# Antibody Fv against a nucleoside 2-deoxyribosyltransferase: substitutions at the interface

The target is a nucleoside 2-deoxyribosyltransferase from Actinomycetes, an enzyme family that moves deoxyribose between nucleobases. The binder is an antibody Fv made of a heavy and a light variable domain. Every structure here is a computed model, and every binding outcome is a computer estimate derived from the predicted interface; nothing was measured in the laboratory.

Target: MVTLTICGSARHRAAIHQTGRLLGDAGFVVLTPPLHRIDELTAGQPAEAKELAWKGATFAHLNRIVKADVVFIVNPDGYLGSSTTLELGYAVALGKLVGAMMPDANELARGVLFDLVLHCKEVDLAVAELTNRLSPMAGKWPRT

Starting design: VH: QVQLQESGAEVMKPGASVKISCKATGYTSGSIYIEWVKQRPGHGLEWIGEIEIEEGSPYYNEKFKGKATFTADTSSNTAYMQLSSLTSEDSAVYYCARWQLGTKYWGQGTTLTVSS VL: DIELTQSPATLSVTPGDSVSLSCRASQSIRNNLHWYQQKSHESPRLLIKYATTLLSGIPSRFSGSGSGTDFTLSINSVETEDFGMYFCQQSKSLPLTFGGGTKLEIK

Predicted starting complex, target first:
């Protein structure tokens, strides 16, 4: 089975939820990013507790990238936030296959790092296209 | 195989709160999304929302914001739905459901009766 | 929200009849339409996903067709175990929505 880790800005929370569901139905093992707003969950707590929460959430998702065969960026409007940019760099350093829904809207330096750009703004179309290009079964995925 | 086990039927008074559980068992690799669905006679099926269990990341149907609150316990693979400020309109069967392995699994349903 | 309209509300038939159940979406959902069966006092059961894909273990007398806004569930030669409620559900957009259902009952 192919493991796919989703990355994306929390502004795209709905798209990330739907992508996770659709990819799971398509036969992928899907690992999703933390979508809680850490600042809201730690409101009123001391700075050390907030830093520990951020460290935990950040490293948890970096570990999901380590487990991935494919990293898929949910960027229907071409936007990547700072956390997603960090995750992209990590995925590239690990040699992961990186796909994205759309080209990067703001910075060519990020966009050139995408191995596969689907040009699909709608989640269902993007999942269908990704599934067609990447078989979820029997080790047919590139091993680069 | 994947199974979803819900908590038992509840009888509640108006204004109270109730918490319904959904325990997922069986093979689970990857993120687990638990959906919640309401079924009233004459009103069909309504999707309340879903939660990813590991990170506790909920998404709500706007119609149920303020009524339903989702939480999860990763160690037990259990999702929870709390319904607040109960009225007779909350009397229904509540299902949890999950896509896994190319199909949909459903809990057995939890009947909630809200009566004075 | 995407509305799904099912028709007819009730379909009375004799075992052996062939039937078609309709589901119409308020806007295009492409193939993001799923069919469920629900028998009395039971949870729903997925029959068909993505408009046309029959689930493993579902009898071949069930089939689905359509795309865009108009979808059909067909049962060729209804059997006694087929009576119950049938719901369509879309997964194109959040919130997910269901049709009002069609009751398939014995004549």
């Amino acid at each position: 089975m192919v493991t796919l880790t989703i990355c994306g800005s929390a502004r795209h929370r709905a798209a990330i939820h739907q992508t996770g569901r659709l990819l799971g139905d398509a036969g992928f093992v899907v690992l999703t990013p933390p979508l809680h707003r850490i600042d809201e969950l730690t409101a009123g707590q001391p700075a050390e507790a907030k830093e520990l929460a951020w460290k935990g959430a950040t490293f948890a998702h970096l570990n999901r990238i380590v487990k991935a065969d494919v990293v898929f960026i949910v960027n229907p409007d071409g936007y990547l936030g700072s956390s997603t940019t960090l995750e992209l760099g990590y995925a590239v350093a690990l040699g992961k296959l990186v796909g994205a829904m759309m080209p990067d809207a703001n910075e060519l330096a990020r966009g050139v790092l995408f191995d596969l750009v689907l040009h699909c703004k709608e989640v269902d179309l993007a999942v269908a296209e990704l599934t067609n290009r990447l078989s979820p079964m029997a080790g047919k995925w590139p091993r680069t | 195989q994947v199974q979803l086990q819900e908590s038992g039927a509840e009888v509640m008074k108006p204004g109270a709160s109730v918490k319904i559980s959904c325990k997922a068992t069986g093979y689970t690799s990857g993120s687990i999304y638990i959906e919640w669905v309401k079924q009233r006679p004459g009103h069909g099926l309504e999707w309340i929302g879903e939660i990813e269990i590991e990170e506790g990341s909920p998404y709500y149907n706007e119609k149920f914001k303020g009524k339903a609150t989702f939480t999860a316990d990763t160690s037990s693979n259990t999702a929870y739905m709390q319904l607040s400020s109960l009225t007779s309109e909350d009397s229904a069967v509540y299902y949890c459901a999950r896509w896994q392995l190319g199909t949909k699994y459903w809990g057995q349903g939890t009947t909630l009766t809200v009566s004075s | 929200d995407i509305e799904l309209t099912q028709s007819p509300a009730t379909l009375s038939v004799t075992p052996g009849d062939s039937v078609s159940l309709s589901c119409r979406a308020s806007q295009s959902i492409r193939n993001n339409l799923h069919w469920y069966q629900q028998k009395s006092h039971e949870s729903p059961r997925l029959l068909i996903k993505y408009a046309t894909t029959l689930l493993s273990g579902i009898p071949s007398r069930f089939s689905g067709s359509g795309s865009g806004t108009d979808f059909t569930l067909s049962i060729n030669s209804v059997e006694t175990e087929d009576f119950g409620m049938y719901f369509c559900q879309q997964s194109k957009s959040l919130p997910l929505t269901f049709g009002g259902g069609t009751k398939l009952e014995i004549k």

Residues are numbered sequentially along each chain, so the numbers do not follow an antibody numbering scheme.

In the starting model, the heavy chain covered a target helix containing His17 and Arg21 and the neighboring loop from Thr32 to His36. Heavy Tyr33 packed on target His17, Arg21 and Thr32, while heavy Glu35 and Glu50 formed salt bridges with target Arg21. In CDR-H2, heavy Glu55 paired with target Arg64, heavy Ser57 hydrogen-bonded around target Leu35 and His36, and heavy Pro58 packed on His36. Heavy Trp99, in CDR-H3, lay against target Asp25. The light chain reached a second helical patch, where light Arg30 formed salt bridges with target Glu122 and Asp124.

Each mutant below was built on the working design, meaning the best design at that point, and was compared with it.

## 1. Light Asn32Tyr with light Leu94Ile

Light Asn32, in CDR-L1, hydrogen-bonded to target Asp124 and packed on it. Light Leu94, in CDR-L3, packed on target Ala14. Both were replaced in the same mutant. Predicted affinity increased, and the double mutant became the working design.

Light Tyr32 still packed on target Asp124, now also covered Leu22, and its side chain hydrogen-bonded to the backbone of Asp124. Light Ile94 made only slight contact with His17 and Arg21. The larger aromatic surface at light 32 probably helped, although the two substitutions were not separated.

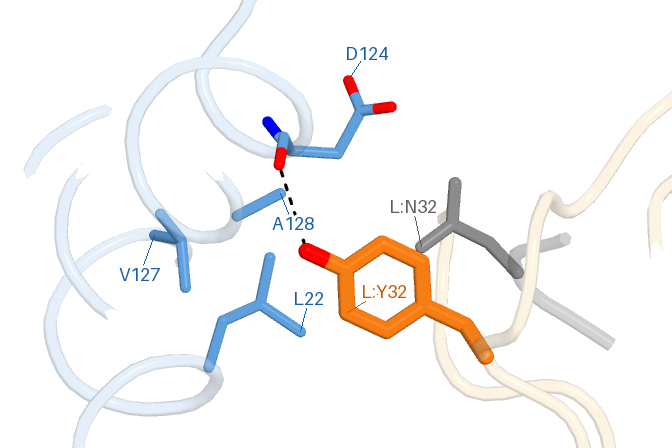
Light Asn32Tyr, with the old side chain in gray, the new one in orange and target residues Leu22, Asp124, Val127 and Ala128 in blue. Here and below, any dashes link polar atoms that lie close in one sampled model; some don't hold up in repeat predictions, and the text doesn't count them.

## 2. Heavy Tyr33Asp with heavy Gly102Asn

Heavy Tyr33, in CDR-H1, packed on target His17, Gly20 and Arg21, and its side chain hydrogen-bonded to the backbone of His17. Heavy Gly102, in CDR-H3, only grazed Gly24, Asp25 and Gly27. This mutant changed both. Its predicted affinity decreased greatly, so the working design was kept.

The model no longer placed this mutant reliably on the target, so no new contacts can be read from it. A likely factor is the loss of the broad tyrosine ring, which a small charged side chain cannot replace, but the substitution at heavy 102 may have contributed.

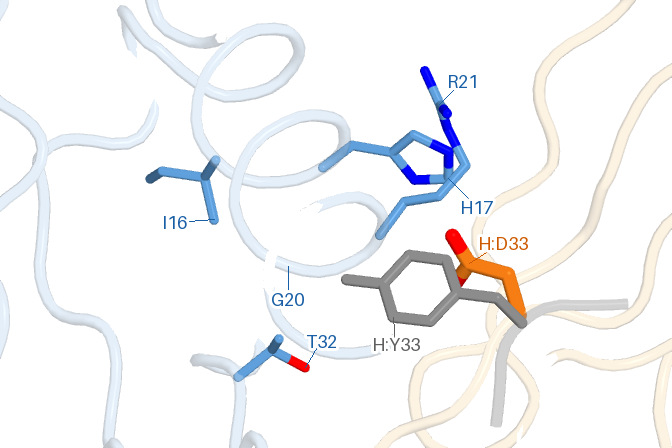
Heavy Tyr33Asp, with the variant laid onto the earlier design's pose, near target residues Ile16, His17, Gly20, Arg21 and Thr32.

## 3. Heavy Glu52Arg with heavy Trp99Asn

Heavy Glu52, in CDR-H2, lay at the edge of contact with target His17 and Thr32. Heavy Trp99 packed on target Asp25 and hydrogen-bonded to it. With both replaced, predicted affinity decreased, and neither substitution was carried forward.

Heavy Arg52 gained packing and a hydrogen bond at target Thr32, and heavy Asn99 kept both kinds of contact with Asp25. Elsewhere, the salt bridge between heavy Glu55 and target Arg13 disappeared. Asparagine offers much less surface than tryptophan, which may explain part of the decline, but the pair leaves the cause open.

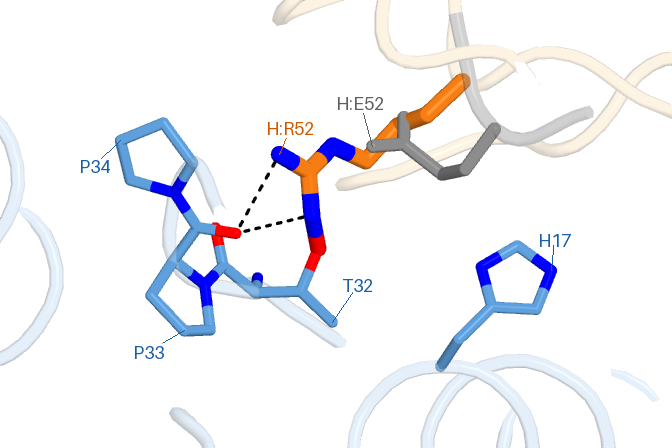
Heavy Glu52Arg beside target residues His17, Thr32, Pro33 and Pro34.

## 4. Heavy Glu54Gln with light Leu96Lys

Heavy Glu54, in CDR-H2, formed a salt bridge with target Arg64, and its backbone hydrogen-bonded to Arg37. Light Leu96, in CDR-L3, barely reached target Arg21. The combined mutant showed a decrease in predicted affinity, leaving the working design unchanged.

Heavy Gln54 retained the backbone hydrogen bond but, being neutral, could not keep the salt bridge. Light Lys96 packed on target Arg21, placing two positive charges close together, though it also formed a salt bridge with Asp25. Less favorable charge pairing is a reasonable inference, with the share of each substitution unknown.

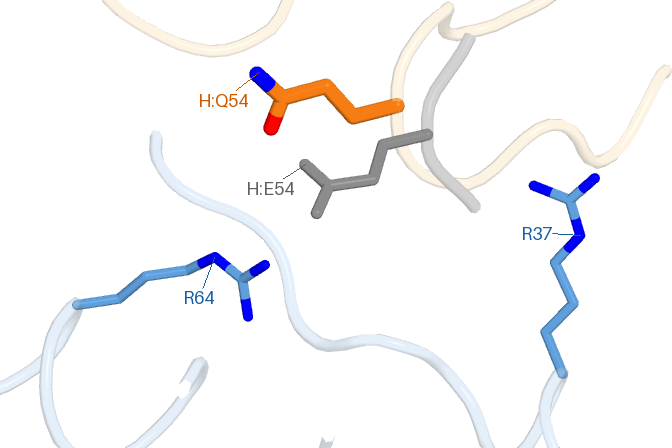
Heavy Glu54Gln beside target residues Arg37 and Arg64.

## 5. Heavy Ser57Glu

Heavy Ser57, in CDR-H2, had only marginal contact with target Arg13 and His36 in the working design. Here it alone was changed, to glutamate. Predicted affinity decreased, and serine was retained.

The outcome came despite new salt bridges from heavy Glu57 to target Arg13 and Arg37. Heavy Glu55 meanwhile exchanged its salt bridge with Arg13 for one with Arg64. Adding a third acid to a loop that already held Glu54 and Glu55 may have cost more through repulsion than the new pairs returned.

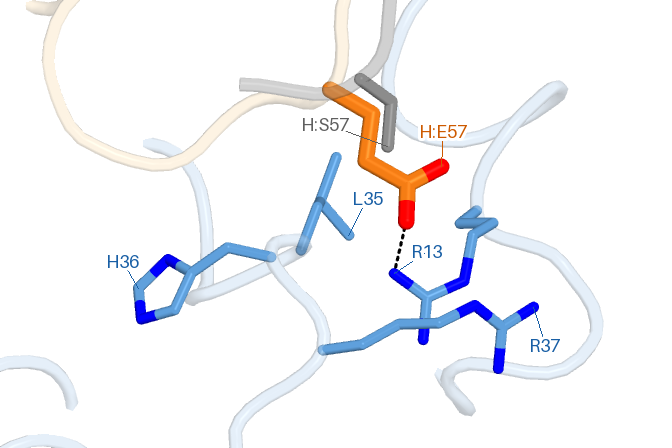
Heavy Ser57Glu beside target residues Arg13, Leu35, His36 and Arg37.

## 6. Heavy Tyr33Asn with heavy Leu101Phe

Heavy Tyr33 still packed on target His17, Gly20 and Arg21 and hydrogen-bonded to the backbone of His17. Heavy Leu101, in CDR-H3, packed on target Met1. The mutant put asparagine at the first position and phenylalanine at the second. A large decrease in predicted affinity followed, and the working design stood.

No dependable placement on the target was predicted, so the new side chains have no contacts to interpret. Asparagine is polar but lacks the ring's surface, a plausible cause that this pair cannot isolate from the change at heavy 101.

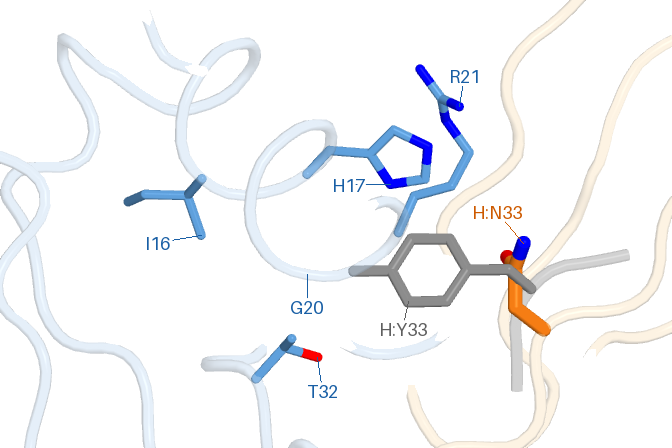
Heavy Tyr33Asn near target residues Ile16, His17, Gly20, Arg21 and Thr32.

## 7. Heavy Leu101Gln with light Tyr32Ser

Heavy Leu101 packed on target Met1. Light Tyr32 packed on target Leu22 and Asp124 and hydrogen-bonded to the backbone of Asp124. Both side chains were exchanged for polar ones. Predicted affinity decreased greatly, and the mutant was set aside.

Heavy Gln101 made only weak contact with Met1, Gly24, Asp25 and Gly27, while light Ser32 scarcely reached Asp124. New salt bridges from light Arg30 and Lys92 to target Glu122 did not compensate. The shared loss of packing surface probably mattered, but its division between the two positions is unknown.

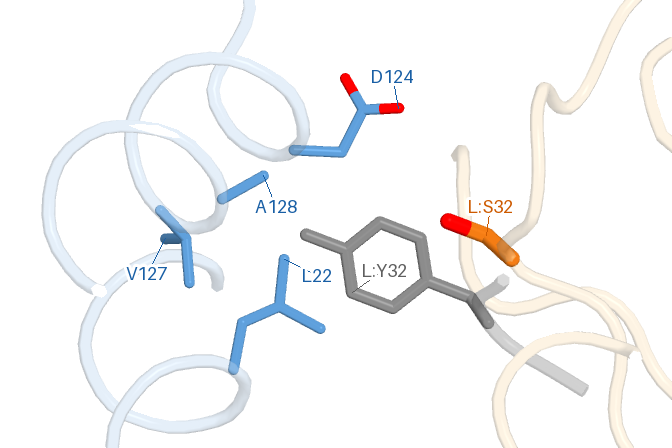
Light Tyr32Ser beside target residues Leu22, Asp124, Val127 and Ala128.

## 8. Heavy Glu55Lys

Heavy Glu55 formed a salt bridge with target Arg13, packed on Leu35, and used its side chain to hydrogen-bond to the backbone of His36. This mutant reversed its charge with a single substitution to lysine. Predicted affinity decreased, so glutamate stayed.

Heavy Lys55 moved to target Thr32, hydrogen-bonding to both its side chain and its backbone, and packed on Pro34. It also sat near Arg64. Losing an acid-base pair and gaining a neighbor of like charge may have outweighed the new hydrogen bonds.

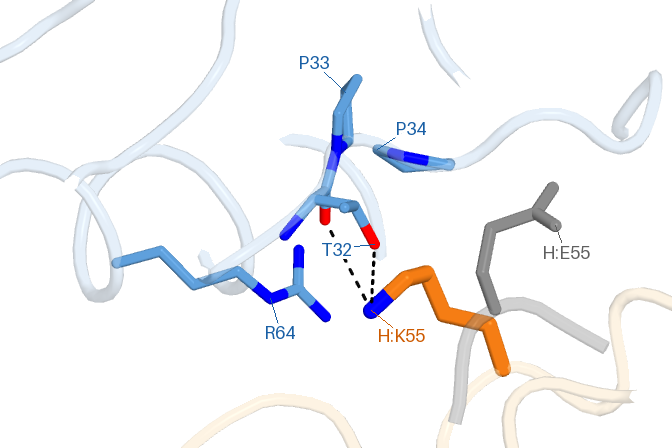
Heavy Glu55Lys, with the old binder laid onto the new pose, beside target residues Thr32, Pro33, Pro34 and Arg64.

## 9. Heavy Tyr33Thr

Heavy Tyr33 occupied the same place as before, against target His17, Gly20 and Arg21, with its hydrogen bond to the backbone of His17. This time threonine replaced it with no accompanying substitution. The mutant suffered a large decrease in predicted affinity, and the working design did not change.

Again the model gave no trustworthy pose. Because nothing else was altered, the decline can be assigned to this position. Threonine keeps a hydroxyl group but has far less surface, suggesting that the aromatic ring was important.

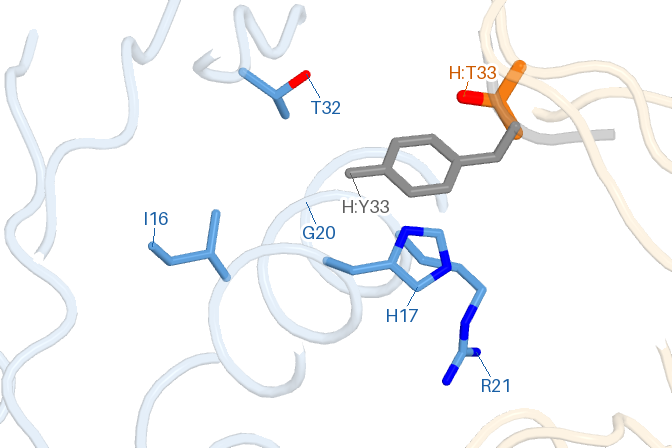
Heavy Tyr33Thr near target residues Ile16, His17, Gly20, Arg21 and Thr32.

## 10. Heavy Ser29Phe

Heavy Ser29, in CDR-H1, sat at the margin of the interface, with slight contact to target Val29. Phenylalanine offered a much larger apolar side chain. Predicted affinity nevertheless decreased, and serine was kept.

Heavy Phe29 did pack on Val29, and heavy Glu50 gained packing on target Arg21. These contacts do not explain the decline.

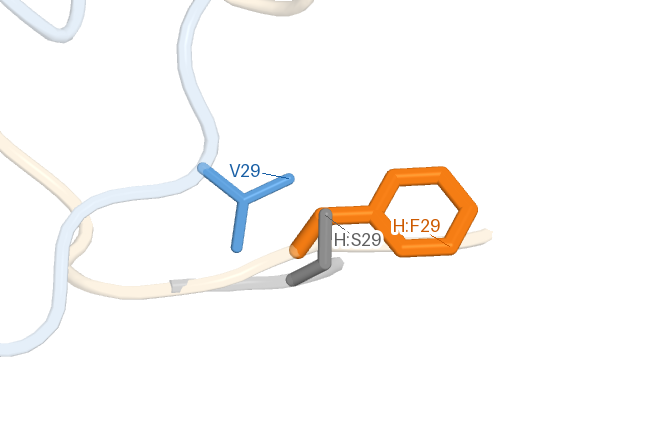
Heavy Ser29Phe beside target residue Val29.

## 11. Heavy Gly56Pro with heavy Tyr59His

Heavy Gly56 barely met target Arg37, whereas heavy Tyr59 packed on target Ala14 and His17. Both CDR-H2 residues were substituted together. The result was a large decrease in predicted affinity, and the working design remained in place.

Heavy Pro56 still made only marginal contact with Arg37. Heavy His59 packed on and hydrogen-bonded to His17 but no longer covered Ala14. Salt bridges from heavy Glu54 to Arg64 and from heavy Glu55 to Arg13 were also lost, although Glu55 paired with Arg64 instead. The smaller ring at heavy 59 may have contributed, but the effects of the two substitutions cannot be divided.

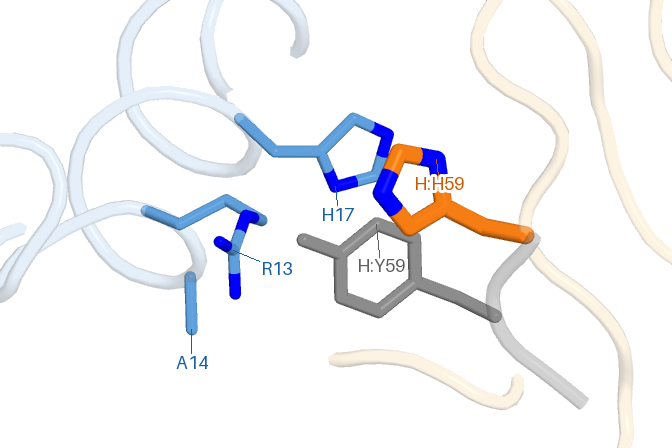
Heavy Tyr59His beside target residues Arg13, Ala14 and His17.

## 12. Heavy Pro58Ala

Heavy Pro58, in CDR-H2, had no lasting contact with the target in the working design, although it had packed on His36 in the starting model. It was replaced by alanine alone. Predicted affinity increased, and heavy Ala58 was carried forward.

Alanine made no consistent target contact either. Nearby, heavy Glu55 gave up its salt bridge with target Arg13, formed one with Arg64 and packed on Pro33, while heavy Glu50 packed on Arg21. The benefit may have come indirectly through these neighbors, as direct contacts at heavy 58 do not account for it.

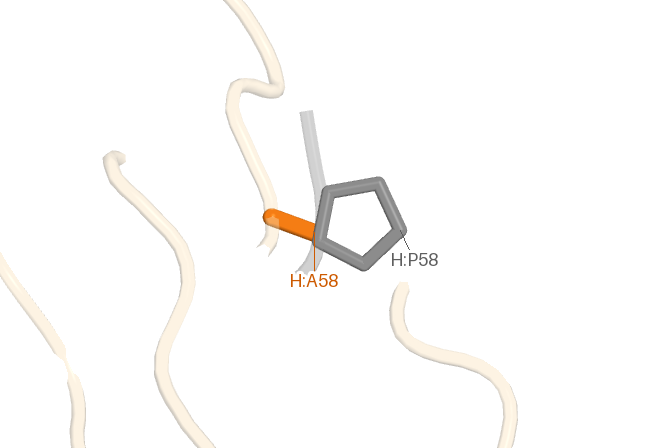
Heavy Pro58Ala, where no target residue is close enough to be drawn.

## 13. Heavy Ser57Glu, on the Ala58 background

With heavy Ala58 in place, heavy Ser57 packed on target His17 and hydrogen-bonded to it. Glutamate was tried again at this position. Predicted affinity decreased, so the working design kept Ser57.

Heavy Glu57 packed on Arg13 and His17 and formed a salt bridge with Arg13. Hydrogen bonds from heavy Tyr33 to the backbone of His17 and from light Tyr50 to the backbone of Asp25 disappeared. As on the earlier background, crowding a third acid beside heavy Glu54 and Glu55 is a possible reason.

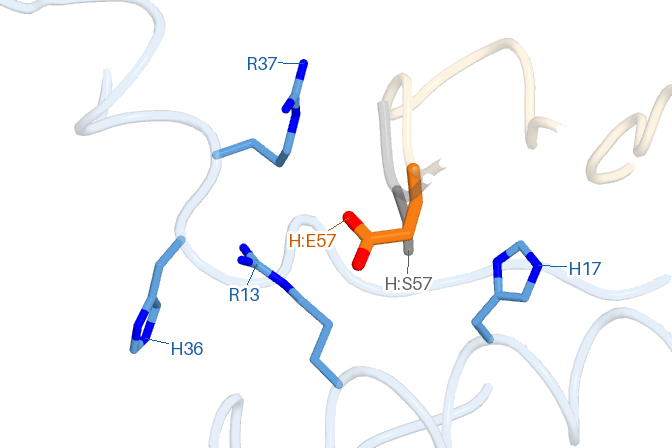
Heavy Ser57Glu on the Ala58 background, beside target residues Arg13, His17, His36 and Arg37.

## 14. Light Tyr32Glu

Light Tyr32 packed on target Leu22 and Asp124, with a side-chain hydrogen bond to the backbone of Asp124. Glutamate replaced it as the only substitution. Predicted affinity decreased greatly, and tyrosine was retained.

The mutant had no reliably modelled pose, so its contacts remain unknown. Glutamate removes the aromatic surface and brings a negative charge toward Asp124, a likely source of repulsion.

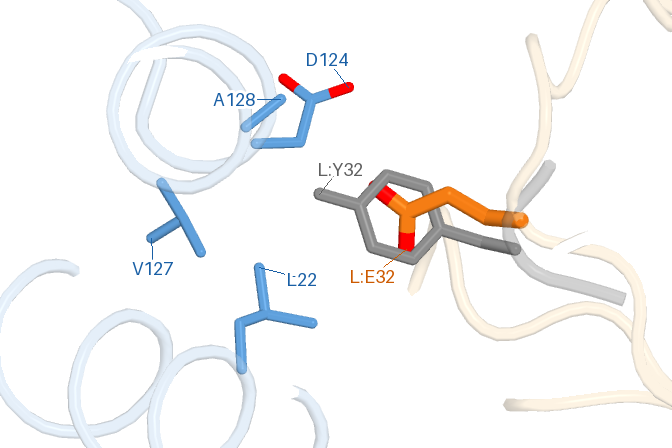
Light Tyr32Glu near target residues Leu22, Asp124, Val127 and Ala128.

## 15. Heavy Glu55Lys with heavy Ser57Glu

In the working design, heavy Glu55 packed on target Pro33 and Pro34 and formed a salt bridge with Arg64. Heavy Ser57 packed on and hydrogen-bonded to His17. This mutant combined the two CDR-H2 substitutions already examined separately. Predicted affinity increased, and the pair entered the working design.

Heavy Lys55 hydrogen-bonded to the side chain and backbone of Thr32 and packed on Pro33, Pro34 and Arg64, despite the like charge of Arg64. Heavy Glu57 packed on Pro34, Leu35 and His36, with side-chain hydrogen bonds to the backbone of Leu35 and His36. Together, the substitutions added one positive and one negative charge, perhaps avoiding the imbalance created by either alone.

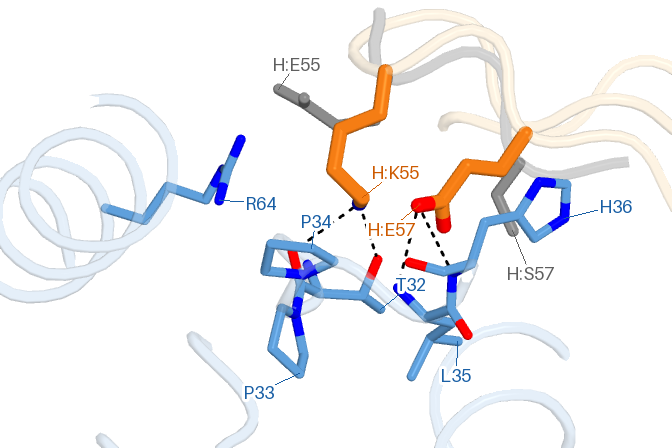
Heavy Glu55Lys and Ser57Glu, with the old binder laid onto the new pose, beside target residues Thr32, Pro33, Pro34, Leu35, His36 and Arg64.

## The best design

The best design was the mutant from section 15. It carried heavy Glu55Lys, Ser57Glu and Pro58Ala, and light Asn32Tyr and Leu94Ile. Its predicted affinity was far higher than that of the starting design, and its interface was modelled with confidence.

Final design: VH: QVQLQESGAEVMKPGASVKISCKATGYTSGSIYIEWVKQRPGHGLEWIGEIEIEKGEAYYNEKFKGKATFTADTSSNTAYMQLSSLTSEDSAVYYCARWQLGTKYWGQGTTLTVSS VL: DIELTQSPATLSVTPGDSVSLSCRASQSIRNYLHWYQQKSHESPRLLIKYATTLLSGIPSRFSGSGSGTDFTLSINSVETEDFGMYFCQQSKSIPLTFGGGTKLEIK

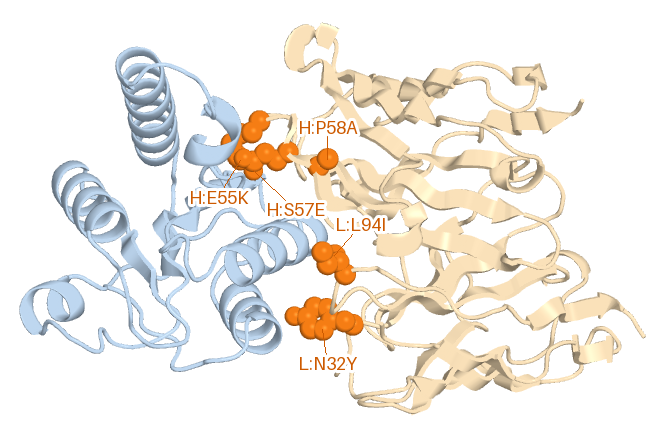
The whole final complex, with the target in pale blue, the binder in pale orange and the side chains that differ from the start as orange spheres.

## What this target wants from a binder

The predictions favored a broad aromatic side chain at heavy 33, over target His17, Gly20 and Arg21. Threonine alone was greatly unfavorable there, and the mutants with aspartate or asparagine, each paired with another substitution, fared similarly. Light 32 also favored tyrosine, against target Leu22 and Asp124. Glutamate alone was greatly unfavorable, while the results for asparagine and serine agreed but came from paired substitutions.

In CDR-H2, the predictions favored balanced charge facing the Thr32 to His36 loop and Arg64. Lysine at heavy 55 and glutamate at heavy 57 worked together, whereas glutamate at 57 alone was unfavorable on two backgrounds. Lysine at 55 alone was unfavorable too, but was tested only before Pro58Ala. Heavy Glu54 appeared useful opposite Arg64, with some doubt because its substitution was paired. Alanine was favored over proline at heavy 58.

Heavy Glu50 met target Arg21, and light Arg30 met Asp124; both looked like sensible charge pairs, though neither was tested by substitution. Large side chains at heavy Trp99, Leu101 and Tyr59 also seemed worth keeping, but the evidence came only from combined mutants. The predictions advised against shrinking the two key tyrosines, adding an unbalanced charge to CDR-H2, or assuming that more contact is always better: phenylalanine at heavy 29 gained packing and still lost predicted affinity.